# A nanobody against a tail fiber assembly protein

A tryptophan on a helix was the landmark of this site, on a tail fiber assembly protein from Enterobacterales. Our binder was a nanobody, numbered here sequentially along its chain, as is the target.

Target sequence: YGYGECVMFYSTEIGFTVGRMSDSQVEITDDYWSELVIGQAGGKGIIANESGFPELSDPAPLTHDQQVAIANQKKAELLAAATFAISPLQYAVTAGIATDEEAARLTSWEDYRVAVMRTDTSTAPDIEWPTRPV

Starting nanobody: QVQLVESGGGLVQAGGSLRLSCAASGYTDSILLVGWFRQAPGKEREGVAAMNLLNGKLLYADSVKGRFTISRDKGKNTVYLQMDSLKPEDTATYYCAANVVLPSGGLEWHWGQGTQVTVSS

A model of the two together, with the target as the first chain:
């Protein structure tokens, strides 16, 4: 790639590229490119103006369905983490080799997993997640 | 692939200092921009400081200018964020991120796992 070249290319169809990939792309400076991609990484959108030139914009609000989908993914991650924590503790208890601390931790993680399972994500974004055990 | 690992976070009193490190590995020649972002609970992620590797320019958020310094150790593929005069509002998870060129010619962000910085009164 041309380090020392001062241009990048953009279109809404393709996004940013280091070389021109379509006649529909507009040329921007690498300084402006860096401002745009930093803003995008921070949550802003990028929208082309009437000339096809990219500008930062405010992010669109999430729809309720999108908020529910995000909450469902968090729920799945919390359930997986709890299952991972429970598995070795459950074996230790079943095998009769668990310490008192390990048995107490098993109970805490099992209670947590049930509470997470019962969490209603349809109320997103207003969800009260159970507190993770120590 | 490019991998980024942050370190150096912790608990510090207001007015204190921390230095964050971001070790880059993999195809690091594909990195065109590298920097630091932060996200506090309930807030949007924001850019803090960045280094444009195409032209060498440094970029800082207004809220950290004069207090934070981004730098690089080219020999160790490591990017640093020196944070001085820390304030409680600097409390956040800090992420190292790199914008990289793909074999297709397209660009994408790669993110580290994050390191917690907590500034107490």
């Amino acid at each position: 790639y041309g380090y020392g070249e001062c241009v990048m290319f953009y279109s809404t169809e393709i996004g940013f590229t280091v070389g021109r990939m379509s006649d529909s792309q507009v040329e921007i400076t690498d300084d402006y490119w860096s401002e745009l991609v930093i803003g995008q990484a921070g949550g802003k959108g990028i929208i082309a103006n009437e000339s096809g030139f990219p500008e930062l914009s405010d992010p669109a609000p999430l729809t309720h369905d999108q908020q529910v989908a995000i909450a469902n993914q968090k729920k799945a991650e919390l359930l997986a983490a709890a299952t991972f924590a429970i598995s070795p503790l459950q074996y230790a208890v079943t095998a009769g080799i668990a310490t008192d601390e390990e048995a107490a931790r098993l109970t805490s993680w099992e209670d947590y997993r049930v509470a997470v399972m019962r969490t209603d994500t349809s109320t997103a974004p207003d969800i009260e997640w159970p507190t993770r055990p120590v | 692939q490019v991998q980024l690992v942050e370190s150096g976070g912790g608990l510090v009193q207001a007015g204190g200092s921390l230095r964050l490190s971001c070790a880059a590995s993999g195809y690091t020649d594909s990195i065109l921009l590298v920097g630091w972002f932060r996200q506090a609970p309930g807030k949007e992620r924001e850019g803090v400081a960045a280094m444009n590797l195409l032209n060498g320019k440094l970029l800082y958020a207004d809220s950290v200018k004069g207090r934070f310094t981004i730098s690089r150790d080219k020999g160790k593929n490591t990017v640093y964020l020196q944070m001085d005069s820390l304030k409680p509002e600097d409390t956040a998870t800090y992420y190292c991120a790199a914008n990289v060129v793909l074999p297709s010619g397209g660009l994408e962000w790669h993110w580290g796992q994050g390191t917690q910085v907590t500034v107490s009164s």

That tryptophan, target W33, shared a helical face with D30, D31, S34, V37, I38 and A41, beside strands carrying M8, I14 and F16 and a loop running from V18 to M21. The nanobody's CDR1, CDR2 and framework met the helical face, while CDR3 also reached the strands and loop.

Each candidate made one replacement in the parent sequence, meaning the best design up to then. All structures and outcomes were computed, and none was confirmed by experiment.

## 1. G105R

With G105R, in CDR3, computed binding went up. The glycine had offered only a backbone hydrogen bond to target V18. Arginine kept it, lay against V18 and M21, and hydrogen-bonded to the backbone of target R20. Its long stem and polar tip probably suited a loop offering both greasy side chains and accessible backbone. R105 joined the parent sequence.

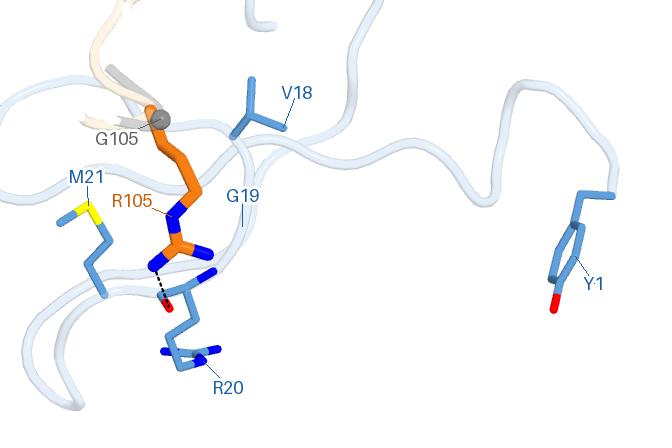
G105R beside target V18, R20 and M21, with the old side chain in gray, the new one in orange and target residues in blue. Each close-up shows one of several predicted models, with close polar atoms joined by dashes; the discussion ignores those that don't recur across predictions.

## 2. G106R

G106R, next door, was predicted to be helpful. Glycine had only grazed target F16 and T17, whereas arginine reached I14, resting against it and hydrogen-bonding to its backbone. That extra reach along the strand may explain the gain, and R106 was carried forward.

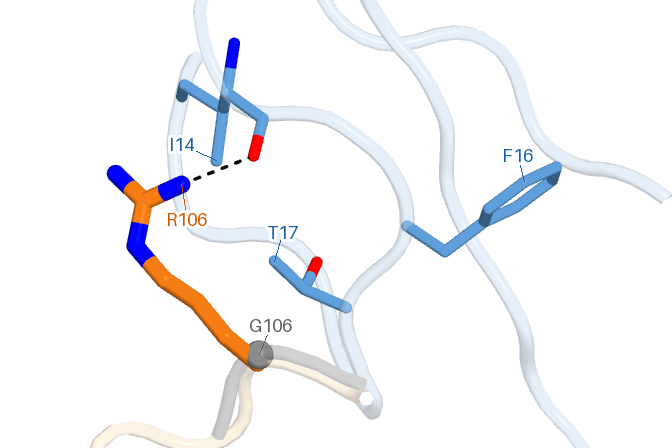
G106R with target I14, F16 and T17.

## 3. W109M

W109M underperformed in silico. This CDR3 tryptophan had covered target V37 and A41 and hydrogen-bonded to the V37 backbone, while methionine hardly reached either residue. It lacks both the broad ring and its hydrogen-bond donor, and small gains elsewhere apparently did not compensate. We kept W109.

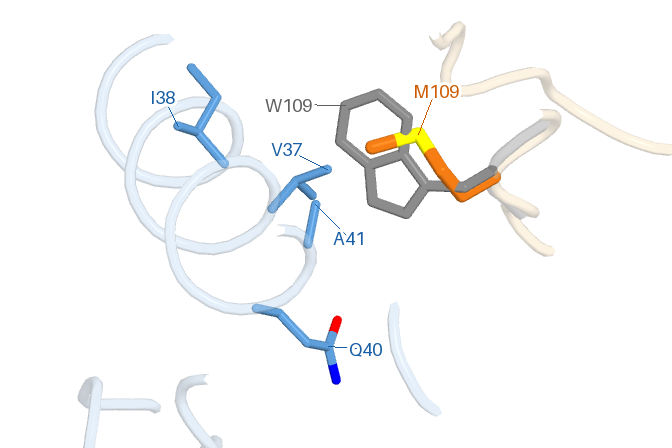
W109M with target V37, I38, Q40 and A41.

## 4. L107Y

L107Y was computed to be strongly unfavorable. In CDR3, the leucine had nestled among target M8, F16 and W33. With tyrosine, the complex could not be modelled reliably, so there were no new contacts to interpret. The large, rigid ring may have been too much for that space. The parent sequence stood.

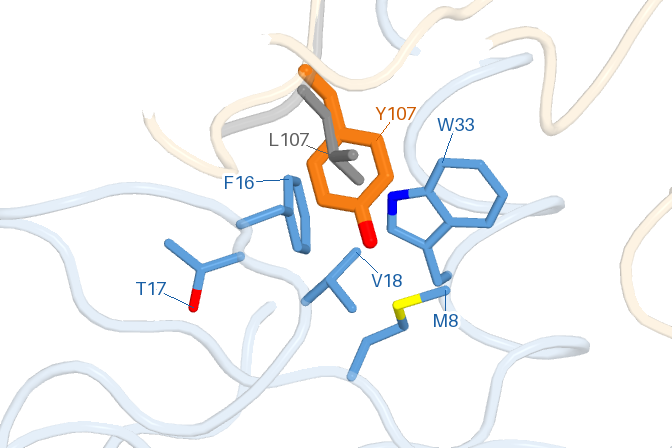
L107Y with target M8, F16, V18 and W33.

## 5. L33V

Computed binding went down with L33V, in CDR1. The nanobody's leucine had spanned target W33, S34 and I38, and the shorter valine lost S34. Other contacts shifted too, with binder L54 leaving target M8 and W33. Valine seemed too short to fill this spot on the helix, and leucine stayed.

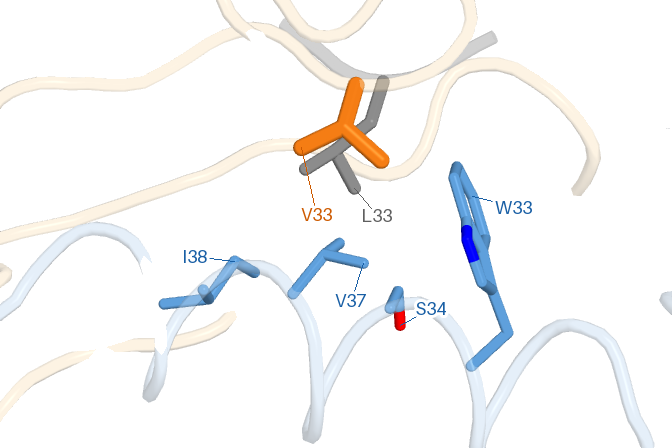
Binder L33V with target W33, S34, V37 and I38.

## 6. R105Y

R105Y was far inferior by the score. The backbone bond to target V18 survived, but tyrosine did not reproduce arginine's packing against V18 and M21, and binder L54 lost its contacts with target M8 and W33. A stiff ring probably could not follow the loop as a flexible chain did. We retained R105.

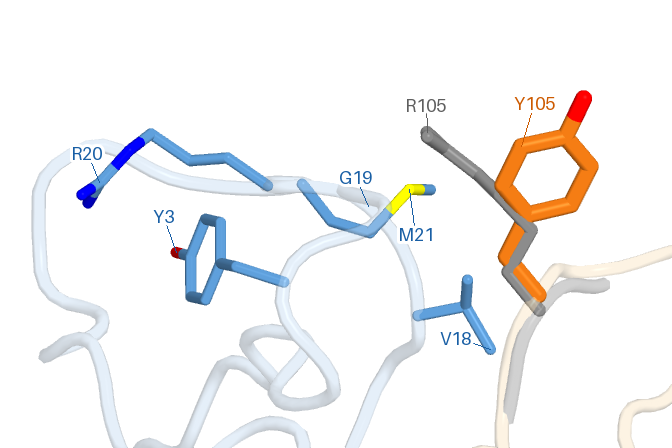
R105Y with target V18, G19, R20 and M21.

## 7. R105K

R105K was predicted to be harmful. Lysine also kept the backbone bond to target V18 while losing the packing on V18 and M21. Binder L107 gained a backbone bond to target F16, but R106 stopped packing on target I14. Since lysine preserved the positive charge, arginine's advantage probably lay in its length and flat guanidinium group. The parent sequence was unchanged.

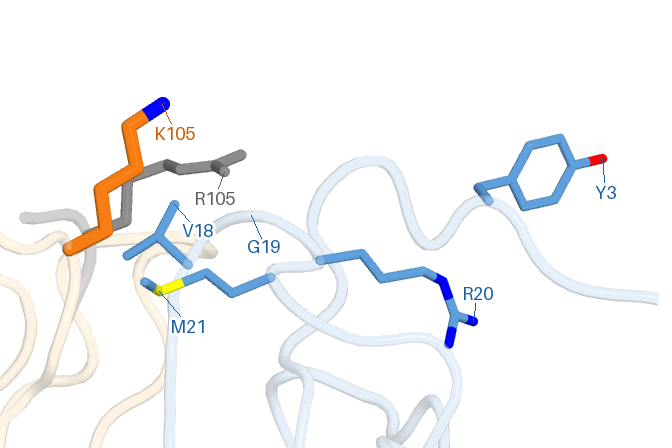
R105K with target V18, G19, R20 and M21.

## 8. A50K

A50K, in CDR2, was computed to be unfavorable. Alanine had only brushed target I38, while lysine pressed against it and hydrogen-bonded to target S34. Binder L107 gained contacts too, including a backbone bond to target F16, but N52 lost its bond to the backbone of target D30. Fitting a long, charged side chain beside hydrophobic I38 may have cost more than it earned. A50 remained.

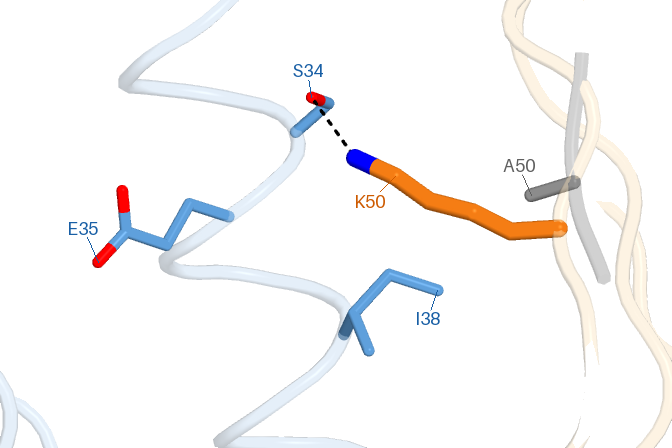
A50K with target S34, E35 and I38.

## 9. L107T

L107T outperformed the parent sequence in silico. Threonine gave up leucine's packing on target M8, F16 and W33, and formed a backbone-to-backbone hydrogen bond with F16. Elsewhere, binder R105 regained its bond to the target R20 backbone, which had lapsed, W109 reached target I38, and N55 settled against target D30.

Threonine is small and favors extended backbones, so it may have let CDR3 sit better along the strand, consistent with tyrosine's poor showing. The F16 bond was probably not the whole story, since it had also appeared with R105K and A50K. T107 was carried forward.

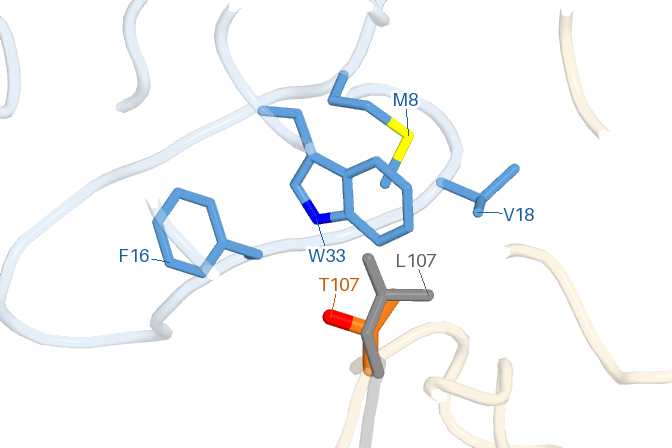
L107T with target M8, F16, V18 and W33.

## 10. S104R

With S104R, computed binding went down sharply. At this CDR3 position, serine and arginine alike only skimmed target M21, so the contacts did not explain the drop. A third consecutive arginine might have brought charge repulsion or altered the loop's shape. We kept serine.

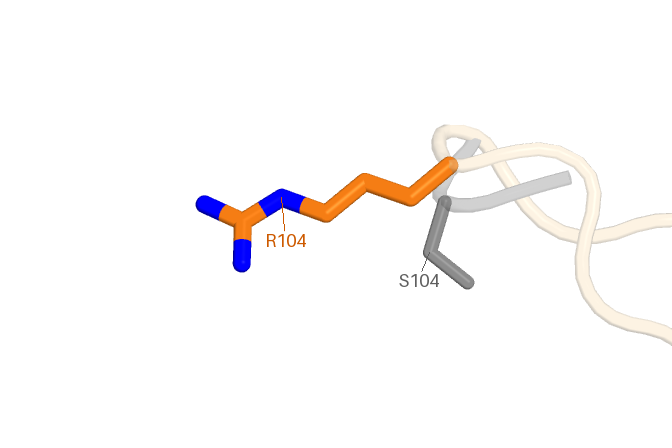
S104R, with no target residue near enough to be drawn.

## 11. V101I

V101I was inferior by the score. Both side chains rested against target V18 from CDR3, and the contacts offered no clear reason for the difference. Perhaps valine already filled the available room, leaving nothing for an extra carbon to gain. V101 stayed.

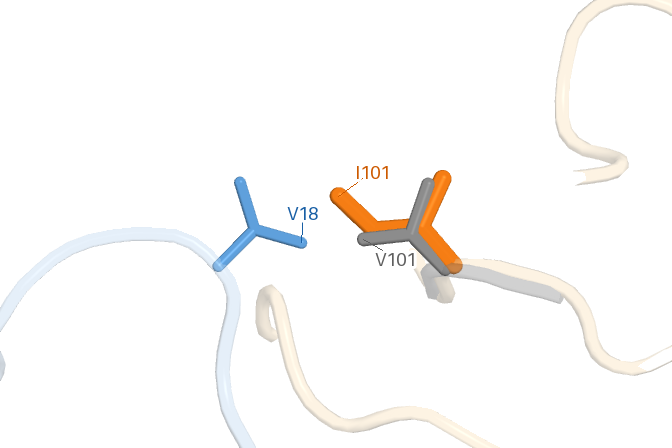
V101I with target V18.

## 12. N55T

N55T, in CDR2, was predicted to be harmless, with no clear gain. Asparagine had hydrogen-bonded to target D30 and D31 and touched D30. Threonine lay against both but bonded only to D31, while binder N52 picked up a bond to target S34. Either small polar side chain seemed to suit this acidic patch, and the parent sequence kept N55.

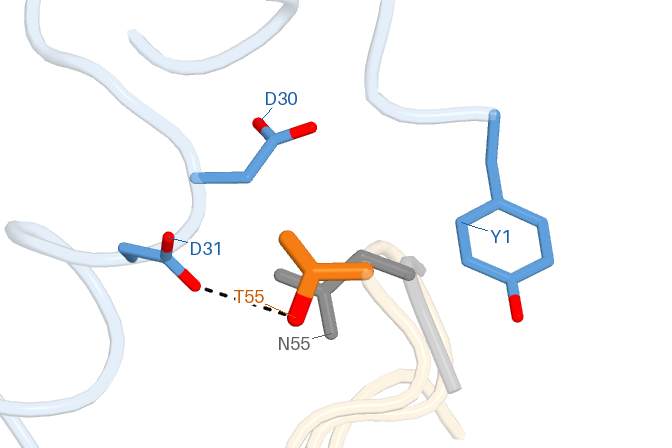
N55T with target D30 and D31.

## 13. L33F

L33F underperformed badly in silico. Phenylalanine touched target W33, S34 and I38, just as leucine had, although binder W109 lost contact with I38. That small change hardly accounted for so large a drop. The bulkier ring may have held the nanobody slightly off the helix. Leucine was retained.

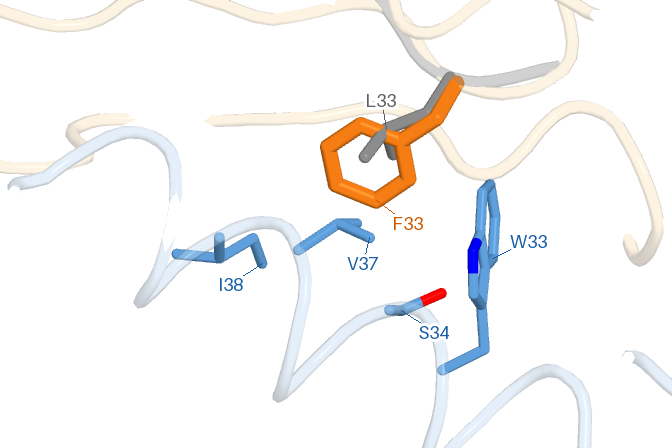
Binder L33F with target W33, S34, V37 and I38.

## 14. L33A

L33A was predicted to be very harmful. Of leucine's partners, alanine reached only target W33, leaving S34 and I38. Despite some new contacts elsewhere, binder F37 also lost target I38, and N55 lost target D30. Together with valine and phenylalanine, this suggested a narrow size preference centered on leucine, which stayed.

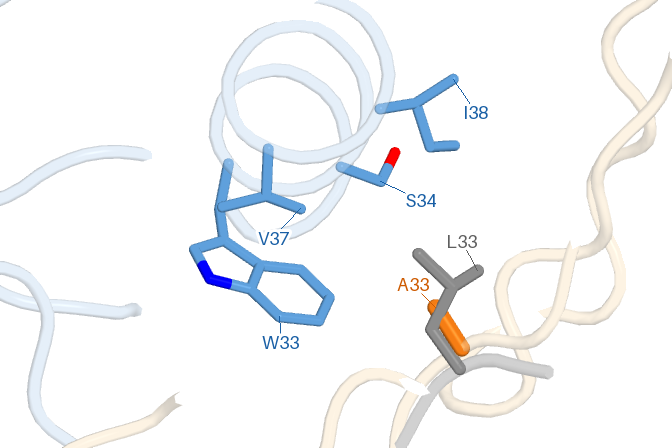
Binder L33A with target W33, S34, V37 and I38.

## 15. L54R

L54R, in CDR2, left computed binding about level. Leucine had leaned on target D30 and W33. Arginine gave up W33 but formed a salt bridge with D30 and a hydrogen bond to the backbone of target V7. Binder N52 traded its bond with the D30 backbone for one with target S34, and N55 lost D30. Gains and losses apparently cancelled, and L54 remained.

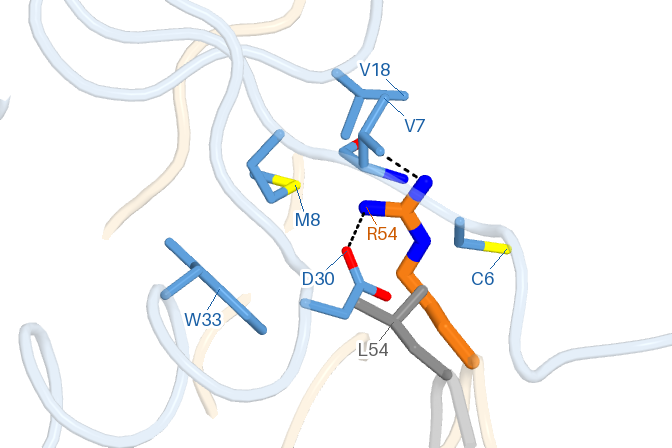
L54R with target V7, D30 and W33.

## The resulting design and what the target favored

The best design was G105R/G106R/L107T, with all its replacements side by side in CDR3. It was far superior to the starting nanobody by the score, although the predicted interface was only moderately confident.

Final nanobody: QVQLVESGGGLVQAGGSLRLSCAASGYTDSILLVGWFRQAPGKEREGVAAMNLLNGKLLYADSVKGRFTISRDKGKNTVYLQMDSLKPEDTATYYCAANVVLPSRRTEWHWGQGTQVTVSS

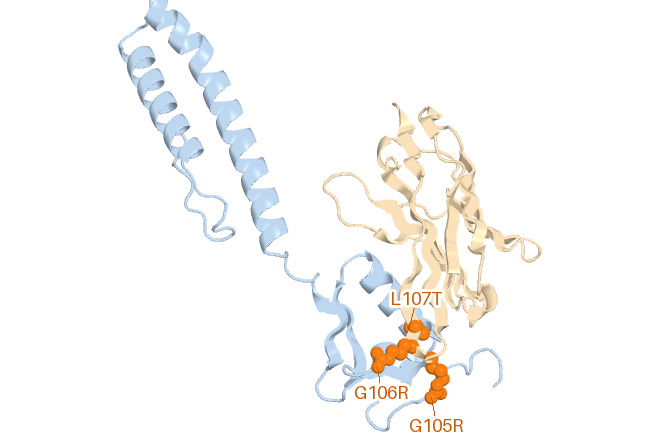
The whole final complex, with the target in pale blue, the binder in pale orange and the side chains that differ from the start as orange spheres.

On the helical face, the predictions favored well-fitted hydrophobic side chains: leucine at binder position 33 against target W33, S34 and I38, and tryptophan at 109 over target V37, I38 and A41. Binder L32, F37, R45, N99 and W111 also met this face but were never varied. Near target D30 and D31, they allowed more freedom, accepting asparagine or threonine at 55 and leucine or arginine at 54, beside the untested salt bridge from binder K57 to D31.

Along the strand and loop, they favored backbone pairing with target F16 and V18, using a small threonine at 107 and an arginine at 105 that also reached R20 and M21. Arginine at 106 helped when introduced, although its contact with target I14 was absent from the final model, leaving its lasting role uncertain.

The predictions argued against tyrosine at binder positions 105 or 107, lysine at 50 or 105, methionine at 109, smaller or larger side chains at 33, and extra bulk at 101 or 104. Neither added positive charge nor added contacts was enough alone, and the favored side chains appeared to be those whose size and shape suited their particular spot.